This site on the acetolactate synthase small subunit from a Planctomycetota bacterium posed a problem of mixed chemistry. Its helices displayed hydrophobic side chains among acidic and basic ones, so an antibody Fv had to cover greasy surface while accommodating the nearby charges.

Target: MAKIVPVVKVQDFIGQDVVARDLMLISVTCPPEKRPEMMALIEMFNGKVVDIAQKIVMVEIAGPESKIEAFIDACRPYGIKSMVRTGTVAMARQTRTKTEE

Starting Fv: VH: EVQLQESGPSLVKPSQTLSLTCSVTGDSITGRFWSWIRKFPGNKLEYMGYIFSDRYTYYHPSLKSRISITRDTSKNQYYLQLNSVTTEDTATYYCARRPGVYWGQGTSVTVSS VL: DIVLTQSPATLSVTPGDSVSLSCRASQSVGDSIHWYQQKSHESPRLLIKYASELNSGIPSRFSGSGSGTDFTLSINSVETEDFGMYFCQQASPFSSTFGGGTKLEIK

This is the structural model for those sequences.
């Protein structure tokens, strides 16, 4: 029997300096002749190939929202078949403010 | 709000190296395509190239032998270096983030003796 | 390399006219065409992305259409602030070029 543990504490990060990450799976049209450049693009974003079919590549990308959105935009010319995202997890930064960076 | 600002000399002599800086605020420069684009007299635009990371750059083939685009993530800046300039390199130079929603205001560079 | 040919080079109109600007690619680019407006002494302004998607904050009198090699930017009822240069761009992660531009000027 699965037991759901209630959330004990919720922290609102609006207006705070945080580290935030999301995980996406995305399927992109990629015929064999386009595979070399698609593999280069995936490597540029530190992504993983998680499935390959004759004209489709499925990619796992993790990172902040800006990285996820940039990868989606970069895949647009190839044709996006589907995508799913987990949603953002976030944690407040421990040692720095914006002015110190 | 993302802002980009070009800086550098407005006059460069032929055969010298043109060096420009793009300062970025409101966004981290990591994980995005950061472009240099120029507009010639006569209103023609040329896409010069981008930097994505220290390992991944793109340069227009006509410029590949003399262009370099680099960055300093600690300063949140990226740079254009164009070697061996001629009067044909006289243009307004822009930095921009792909996709081209955010542009700097542009900096006019004249190449003459 | 992909060549984008814009026509006409100059288009003279009266405010209130509706106009169409052409961009033709030398090979298929799918829908990877973006349209920019540039007024004198200003930076380019993105109007349309991916052939037909209106960029946020752009008036609805602007629209884009086409796919493959033939693309059109339409301005319904030109306003005085619309005069200036218009450029199309093809862009992918490993290639980008601009068209030669169309000047929209008051008649």
């Amino acid at each position: 029997m699965a037991k759901i543990v209630p959330v004990v504490k919720v922290q609102d990060f609006i207006g705070q300096d945080v580290v935030a990450r999301d995980l996406m799976l995305i399927s992109v049209t990629c015929p064999p002749e386009k595979r070399p450049e698609m593999m280069a693009l995936i490597e540029m974003f530190n992504g993983k190939v998680v499935d390959i079919a004759q004209k489709i590549v499925m990619v796992e990308i993790a990172g902040p929202e800006s990285k996820i959105e940039a990868f989606i935009d970069a895949c647009r010319p190839y044709g996006i078949k589907s995508m799913v995202r987990t949603g953002t997890v976030a944690m407040a930064r421990q040692t720095r403010t914006k002015t110190e960076e | 709000e993302v802002q980009l600002q070009e800086s550098g000399p407005s006059l460069v002599k032929p055969s010298q190296t043109l060096s420009l800086t793009c300062s970025v605020t409101g966004d981290s420069i990591t994980g995005r395509f950061w472009s240099w684009i120029r507009k010639f007299p006569g209103n023609k635009l040329e896409y010069m190239g981008y930097i994505f990371s220290d390992r991944y750059t793109y340069y227009h083939p006509s410029l590949k032998s003399r262009i370099s685009i680099t960055r300093d993530t600690s300063k949140n800046q990226y740079y254009l270096q164009l070697n061996s300039v001629t009067t044909e390199d006289t243009a307004t130079y822009y930095c921009a983030r792909r996709p081209g929603v955010y542009w700097g205001q542009g900096t006019s560079v004249t190449v003459s003796s | 390399d992909i060549v984008l040919t814009q026509s006409p080079a100059t288009l003279s109109v009266t405010p209130g006219d509706s106009v169409s600007l052409s961009c033709r690619a030398s090979q298929s680019v799918g829908d990877s065409i973006h349209w920019y407006q540039q007024k004198s002494h200003e930076s380019p302004r993105l109007l349309i992305k991916y052939a037909s998607e209106l960029n946020s904050g752009i008036p609805s009198r602007f629209s884009g259409s086409g796919s493959g090699t033939d693309f059109t930017l339409s301005i319904n009822s030109v306003e005085t602030e619309d005069f200036g240069m218009y450029f199309c761009q093809q862009a992918s992660p490993f290639s980008s070029t601009f068209g030669g531009g169309t000047k929209l000027e008051i008649k």

All structures were computed, and each substitution's effect was inferred from the predicted interface rather than measured. HC and LC mark the Fv's heavy and light chains, and unmarked residues belong to the target. Numbering is sequential along each chain. Each design was built on the best so far, called the template.

## Design 1

HC Y50R, HC F52Y, HC R55K and LC F94N were predicted to impair binding severely. In the template, HC Phe52 lay against Met44 and Phe45, and LC Phe94 against Glu37, Leu41 and Met44. The variant had no reliable pose. Lost hydrophobic cover was a plausible cause, though no substitution was isolated.

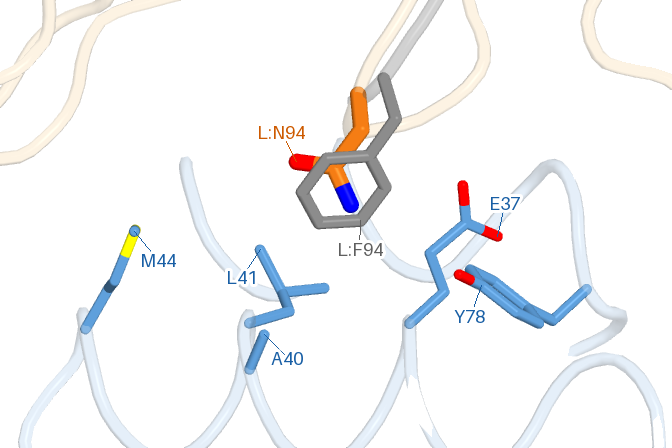
LC F94N near Glu37, Leu41 and Met44, with the old side chain gray, the new one orange and target residues blue. Only one of the repeated predictions is pictured each time, with dashes for its possible hydrogen bonds; the text follows the consensus of the predictions, so the two can differ.

## Design 2

With HC F33Y, HC F52Y, LC D31E and LC E53K, the Fv greatly underperformed in silico and could not be placed with confidence. Both phenylalanines had covered Met44 and Phe45, and both acids had paired with Arg76. Buried hydroxyls or a lysine facing arginine may have been responsible.

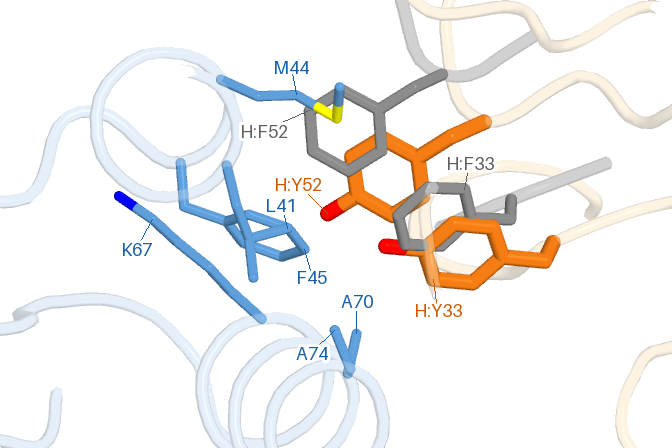
HC F33Y and HC F52Y near Met44, Phe45 and Ala74.

## Design 3

LC A91V made the Fv less likely to bind, by the model. Both side chains only grazed Pro77, and LC Phe94 gained contact with Ala40, so the contacts did not explain the decline.

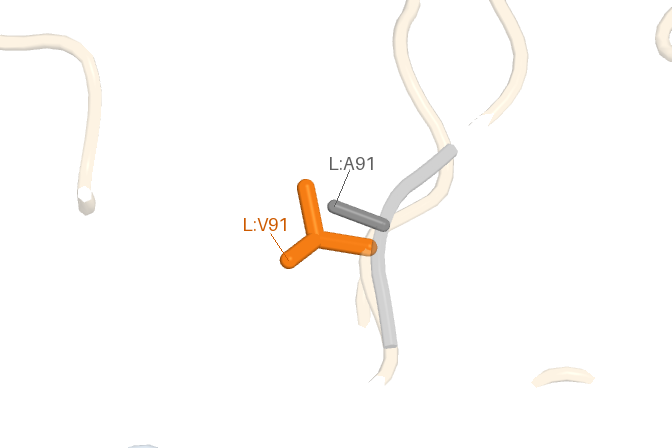
LC A91V, with no target residue near enough to draw.

## Design 4

HC R32W with LC P93D was predicted to weaken binding greatly. HC Arg32 had rested on Ser66, and LC Pro93 against Leu41, Ala74 and Tyr78. No dependable pose emerged, but a carboxylate would probably be costly in the proline's nonpolar surroundings.

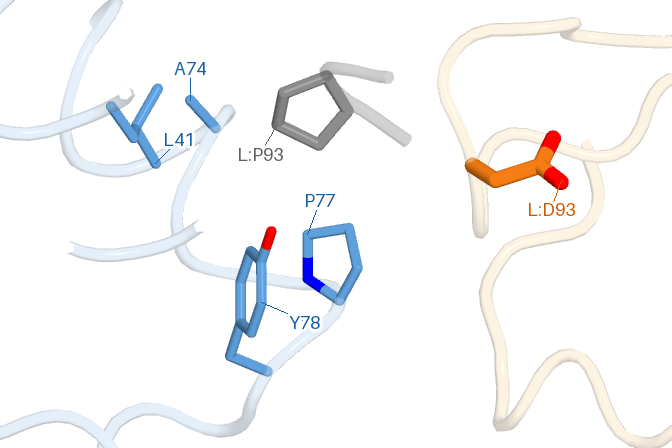
LC P93D, overlaid on the template's pose, near Leu41, Ala74 and Tyr78.

## Design 5

HC G31T, HC F52I, LC E53W and LC P93M left the Fv far less likely to bind, by the model. Its placement was uncertain. The set removed a ring from Met44 and Phae45, an acid from Arg76 and the proline beside Tyr78, any of which could have mattered.

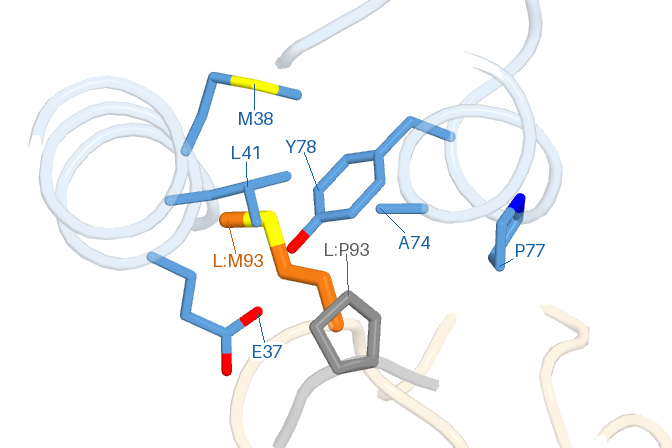
LC P93M near Leu41, Ala74 and Tyr78.

## Design 6

HC G31N, LC G30N, LC S32A and LC S92F outperformed the starting Fv in silico and together formed the new template. HC Asn31 packed against Lys67, which glycine had only brushed. LC Asn30 hydrogen-bonded to the Pro77 backbone, where glycine had made no steady contact. LC Ala32 settled against Pro77, and LC Phe92 extended serine's Pro77 contact to Tyr78. Fuller coverage there may have outweighed the lost contact between LC Pro93 and Leu41.

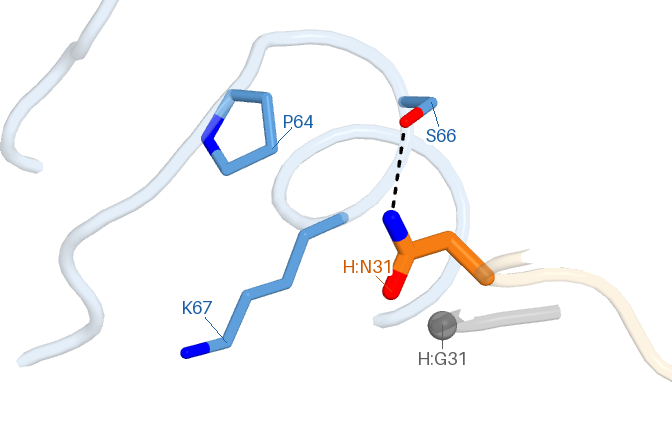
HC G31N near Pro64, Ser66 and Lys67.

## Design 7

Combining HC F33L, LC E53D, LC P93K and LC F94E sharply impaired predicted binding and gave no trustworthy pose. Charges replaced LC Pro93 and LC Phe94, which had covered Ala74, Tyr78, Leu41 and Met44, and the ring of HC Phe33 was gone. A mismatch with the hydrophobic surface seemed likely.

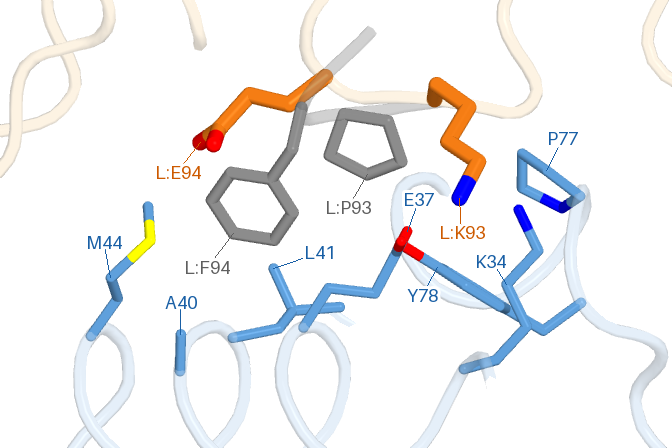
LC F94E and LC P93K, overlaid on the template's pose, near Glu37, Leu41 and Tyr78.

## Design 8

LC A91L was predicted to improve binding and was carried forward. Leucine, like alanine, hardly reached Pro77. Elsewhere, HC Arg32 gained a salt bridge to Glu69, and LC Asn30 added Pro77 packing and a hydrogen bond to the Tyr78 backbone, while LC Tyr50 left Pro77. Since valine had underperformed on the earlier template, an indirect effect of shape seemed likelier than one of hydrophobicity alone.

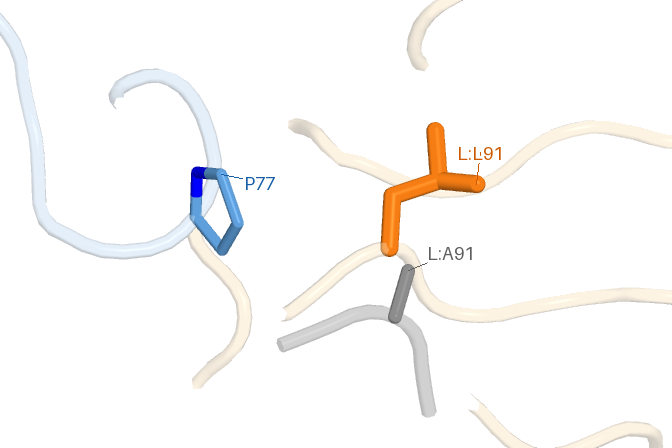
LC A91L beside Pro77.

## Design 9

HC S53D left predicted binding essentially unchanged and was not kept. Serine had made no steady contact, and aspartate only skimmed Met44. HC Arg55 and HC Tyr56 lost their polar links to Glu43, suggesting that these contributed little.

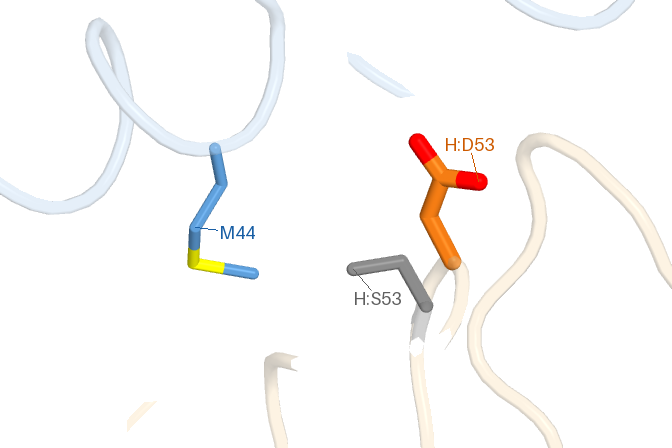
HC S53D beside Met44.

## Design 10

HC F33K with LC Y50L underperformed badly in silico. HC Phe33 had covered Met44, Phe45, Ala70 and Ala74, whereas lysine scarcely reached Ala74. LC Leu50 stayed against Arg76 but lacked tyrosine's hydrogen bond to Asp73. Either loss could have contributed, and salt bridges to Glu43 and Glu69 also disappeared.

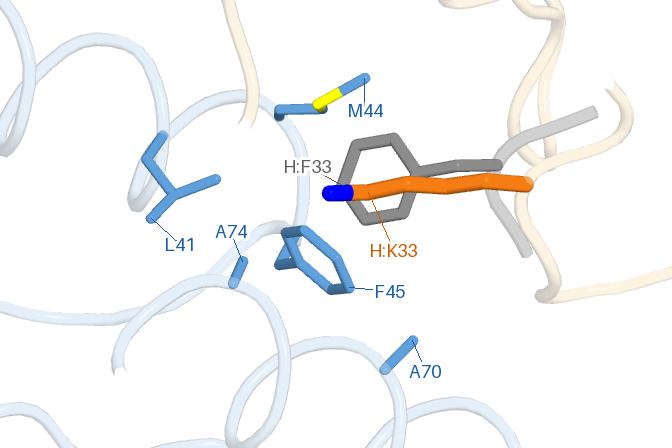
HC F33K near Met44, Phe45, Ala70 and Ala74.

## Design 11

With HC F33W, the Fv was about as likely to bind, by the model, and the template stood. Tryptophan kept Met44, Phe45 and Ala74 covered and exchanged Ala70 for Leu41. Among other shifts, HC Arg98 gained a salt bridge to Asp73. The patch apparently tolerated a larger ring.

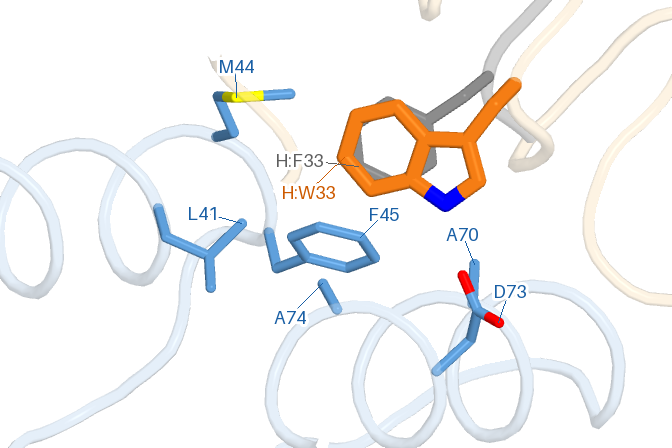
HC F33W near Leu41, Met44, Phe45 and Ala74.

## Design 12

LC F92D was predicted to impair binding. A ring lying against Pro77 and Tyr78 gave way to a carboxylate close to Glu37, probably adding repulsion to lost packing. LC Asn30 also traded its backbone hydrogen bond with Pro77 for one with Arg76.

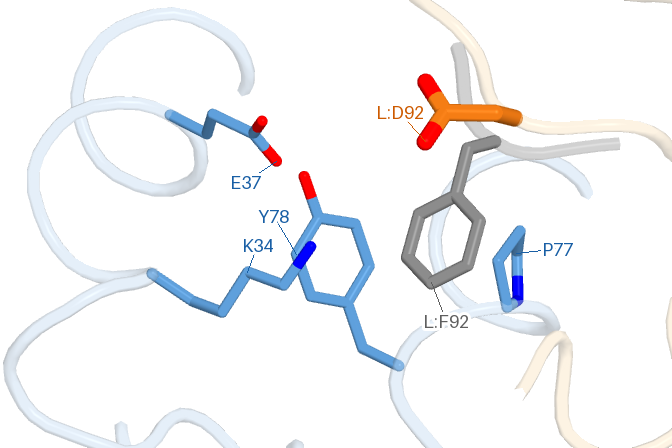
LC F92D near Glu37, Pro77 and Tyr78.

## Design 13

HC I29L with HC R55G made the Fv more likely to bind, by the model, and both entered the template. Neither side chain at HC position 29 steadily touched the target, and glycine gave up the Glu43 salt bridge. Meanwhile, HC Asn31 gained a hydrogen bond to Ser66, and HC Tyr50 packed against Met44. The loops may have resettled, through either substitution or both.

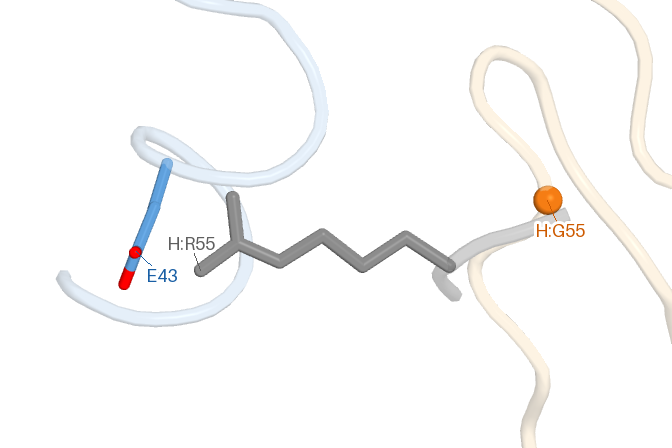
HC R55G beside Glu43.

## Design 14

LC Y50R underperformed the template in silico. Tyrosine had hydrogen-bonded to Asp73 and rested on Arg76. Arginine still touched Arg76 but brought a like charge beside it, and LC Asp31 lost its salt bridge there, consistent with a disrupted charge network.

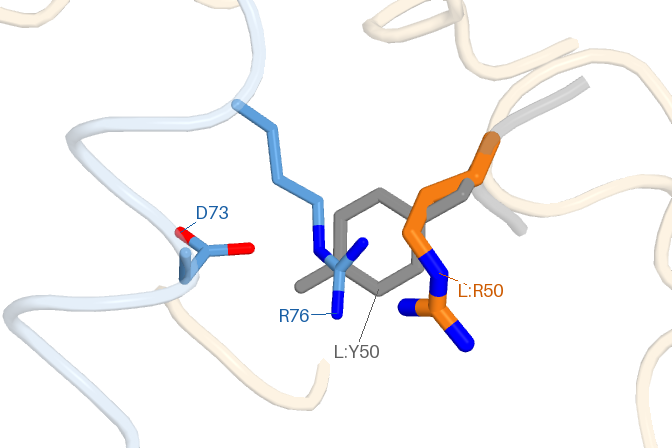
LC Y50R near Asp73 and Arg76.

## Design 15

LC D31F alone was predicted to impair binding drastically, and no reliable pose remained. Phenylalanine could not replace aspartate's salt bridge to Arg76, suggesting that this pairing mattered, although the added bulk may also have hurt.

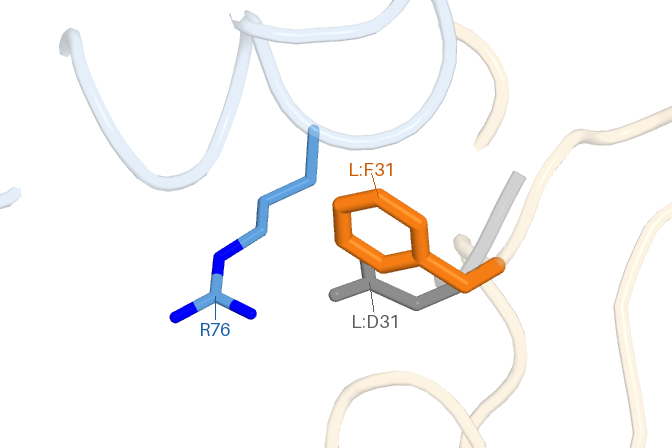
LC D31F, overlaid on the template's pose, beside Arg76.

## Design 16

By the model, LC P93V made binding far less likely. Proline had nestled against Leu41, Ala74 and Tyr78, while the variant could not be confidently placed. As valine is also nonpolar, proline's ring shape or its restraint of the loop was probably important.

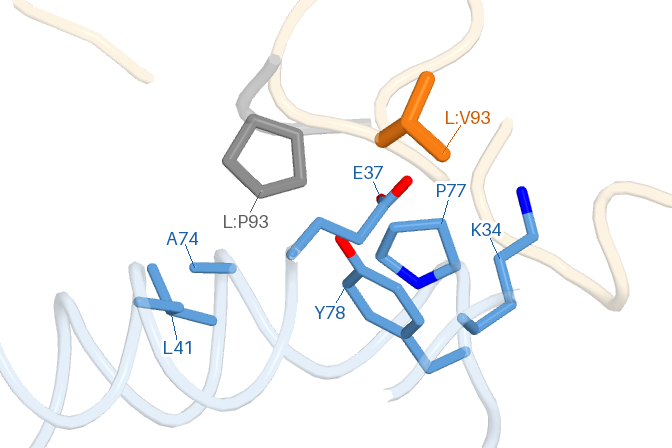
LC P93V, overlaid on the template's pose, near Leu41, Ala74 and Tyr78.

## Design 17

HC F33P with LC F94Y greatly underperformed in silico. Proline lost phenylalanine's packing against Phe45 and Ala74 and merely grazed Ala70, while HC Arg98 parted from Asp73. LC Tyr94 kept the old contacts and added a hydrogen bond to the Leu41 backbone. This pointed toward the proline, although neither substitution was tested alone.

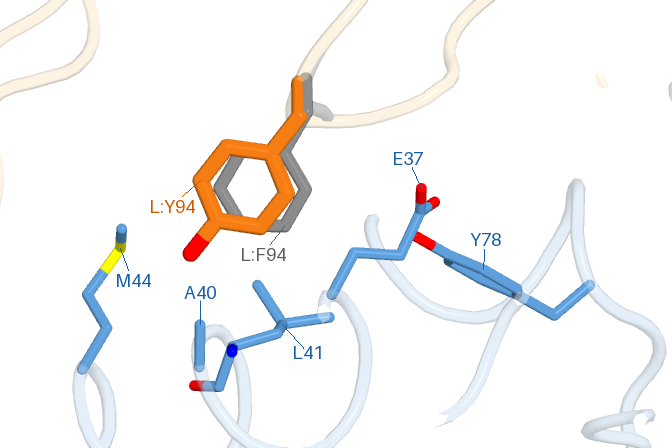
LC F94Y near Glu37, Ala40, Leu41 and Met44.

## The resulting Fv

Design 13 was the best overall and far outperformed the start in silico. It carried HC I29L, G31N and R55G, with LC G30N, S32A, A91L and S92F.

Final Fv: VH: EVQLQESGPSLVKPSQTLSLTCSVTGDSLTNRFWSWIRKFPGNKLEYMGYIFSDGYTYYHPSLKSRISITRDTSKNQYYLQLNSVTTEDTATYYCARRPGVYWGQGTSVTVSS VL: DIVLTQSPATLSVTPGDSVSLSCRASQSVNDAIHWYQQKSHESPRLLIKYASELNSGIPSRFSGSGSGTDFTLSINSVETEDFGMYFCQQLFPFSSTFGGGTKLEIK

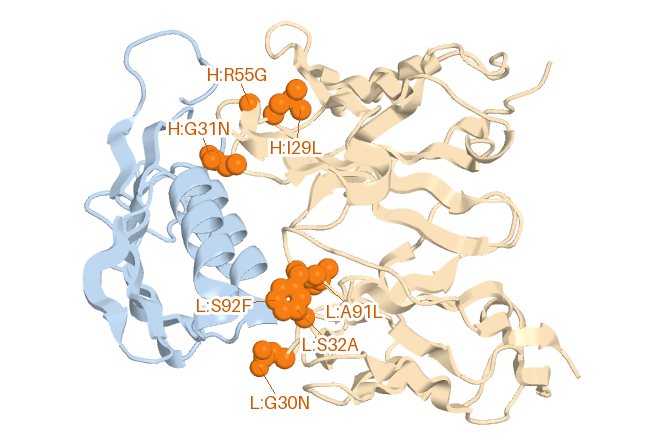
The final complex, with the target pale blue, the Fv pale orange and side chains that differ from the start as orange spheres.

## What the target wanted

The predictions favored aromatic cover over Leu41, Met44, Phe45 and Ala74, supplied by HC Phe33, HC Phe52 and LC Phe94, with tryptophan tolerated at HC position 33. Beside these, they favored proline at LC position 93 and a ring at LC position 92 against Pro77 and Tyr78. Around Arg76, they favored the acids LC Asp31 and LC Glu53, with LC Tyr50 hydrogen-bonding to Asp73. Evidence from single substitutions supported LC Asp31, Tyr50, Phe92 and Pro93 most directly.

At the rim, HC Asn31 and LC Asn30 supplied hydrogen bonds, though they were tested only within a group. Leucine was preferred at LC position 91 despite little direct contact, and the Glu43 salt bridge appeared dispensable. The changes to avoid, by the model, were charges on the hydrophobic patch, a base beside Arg76, an acid beside Glu37 and replacement of LC Pro93.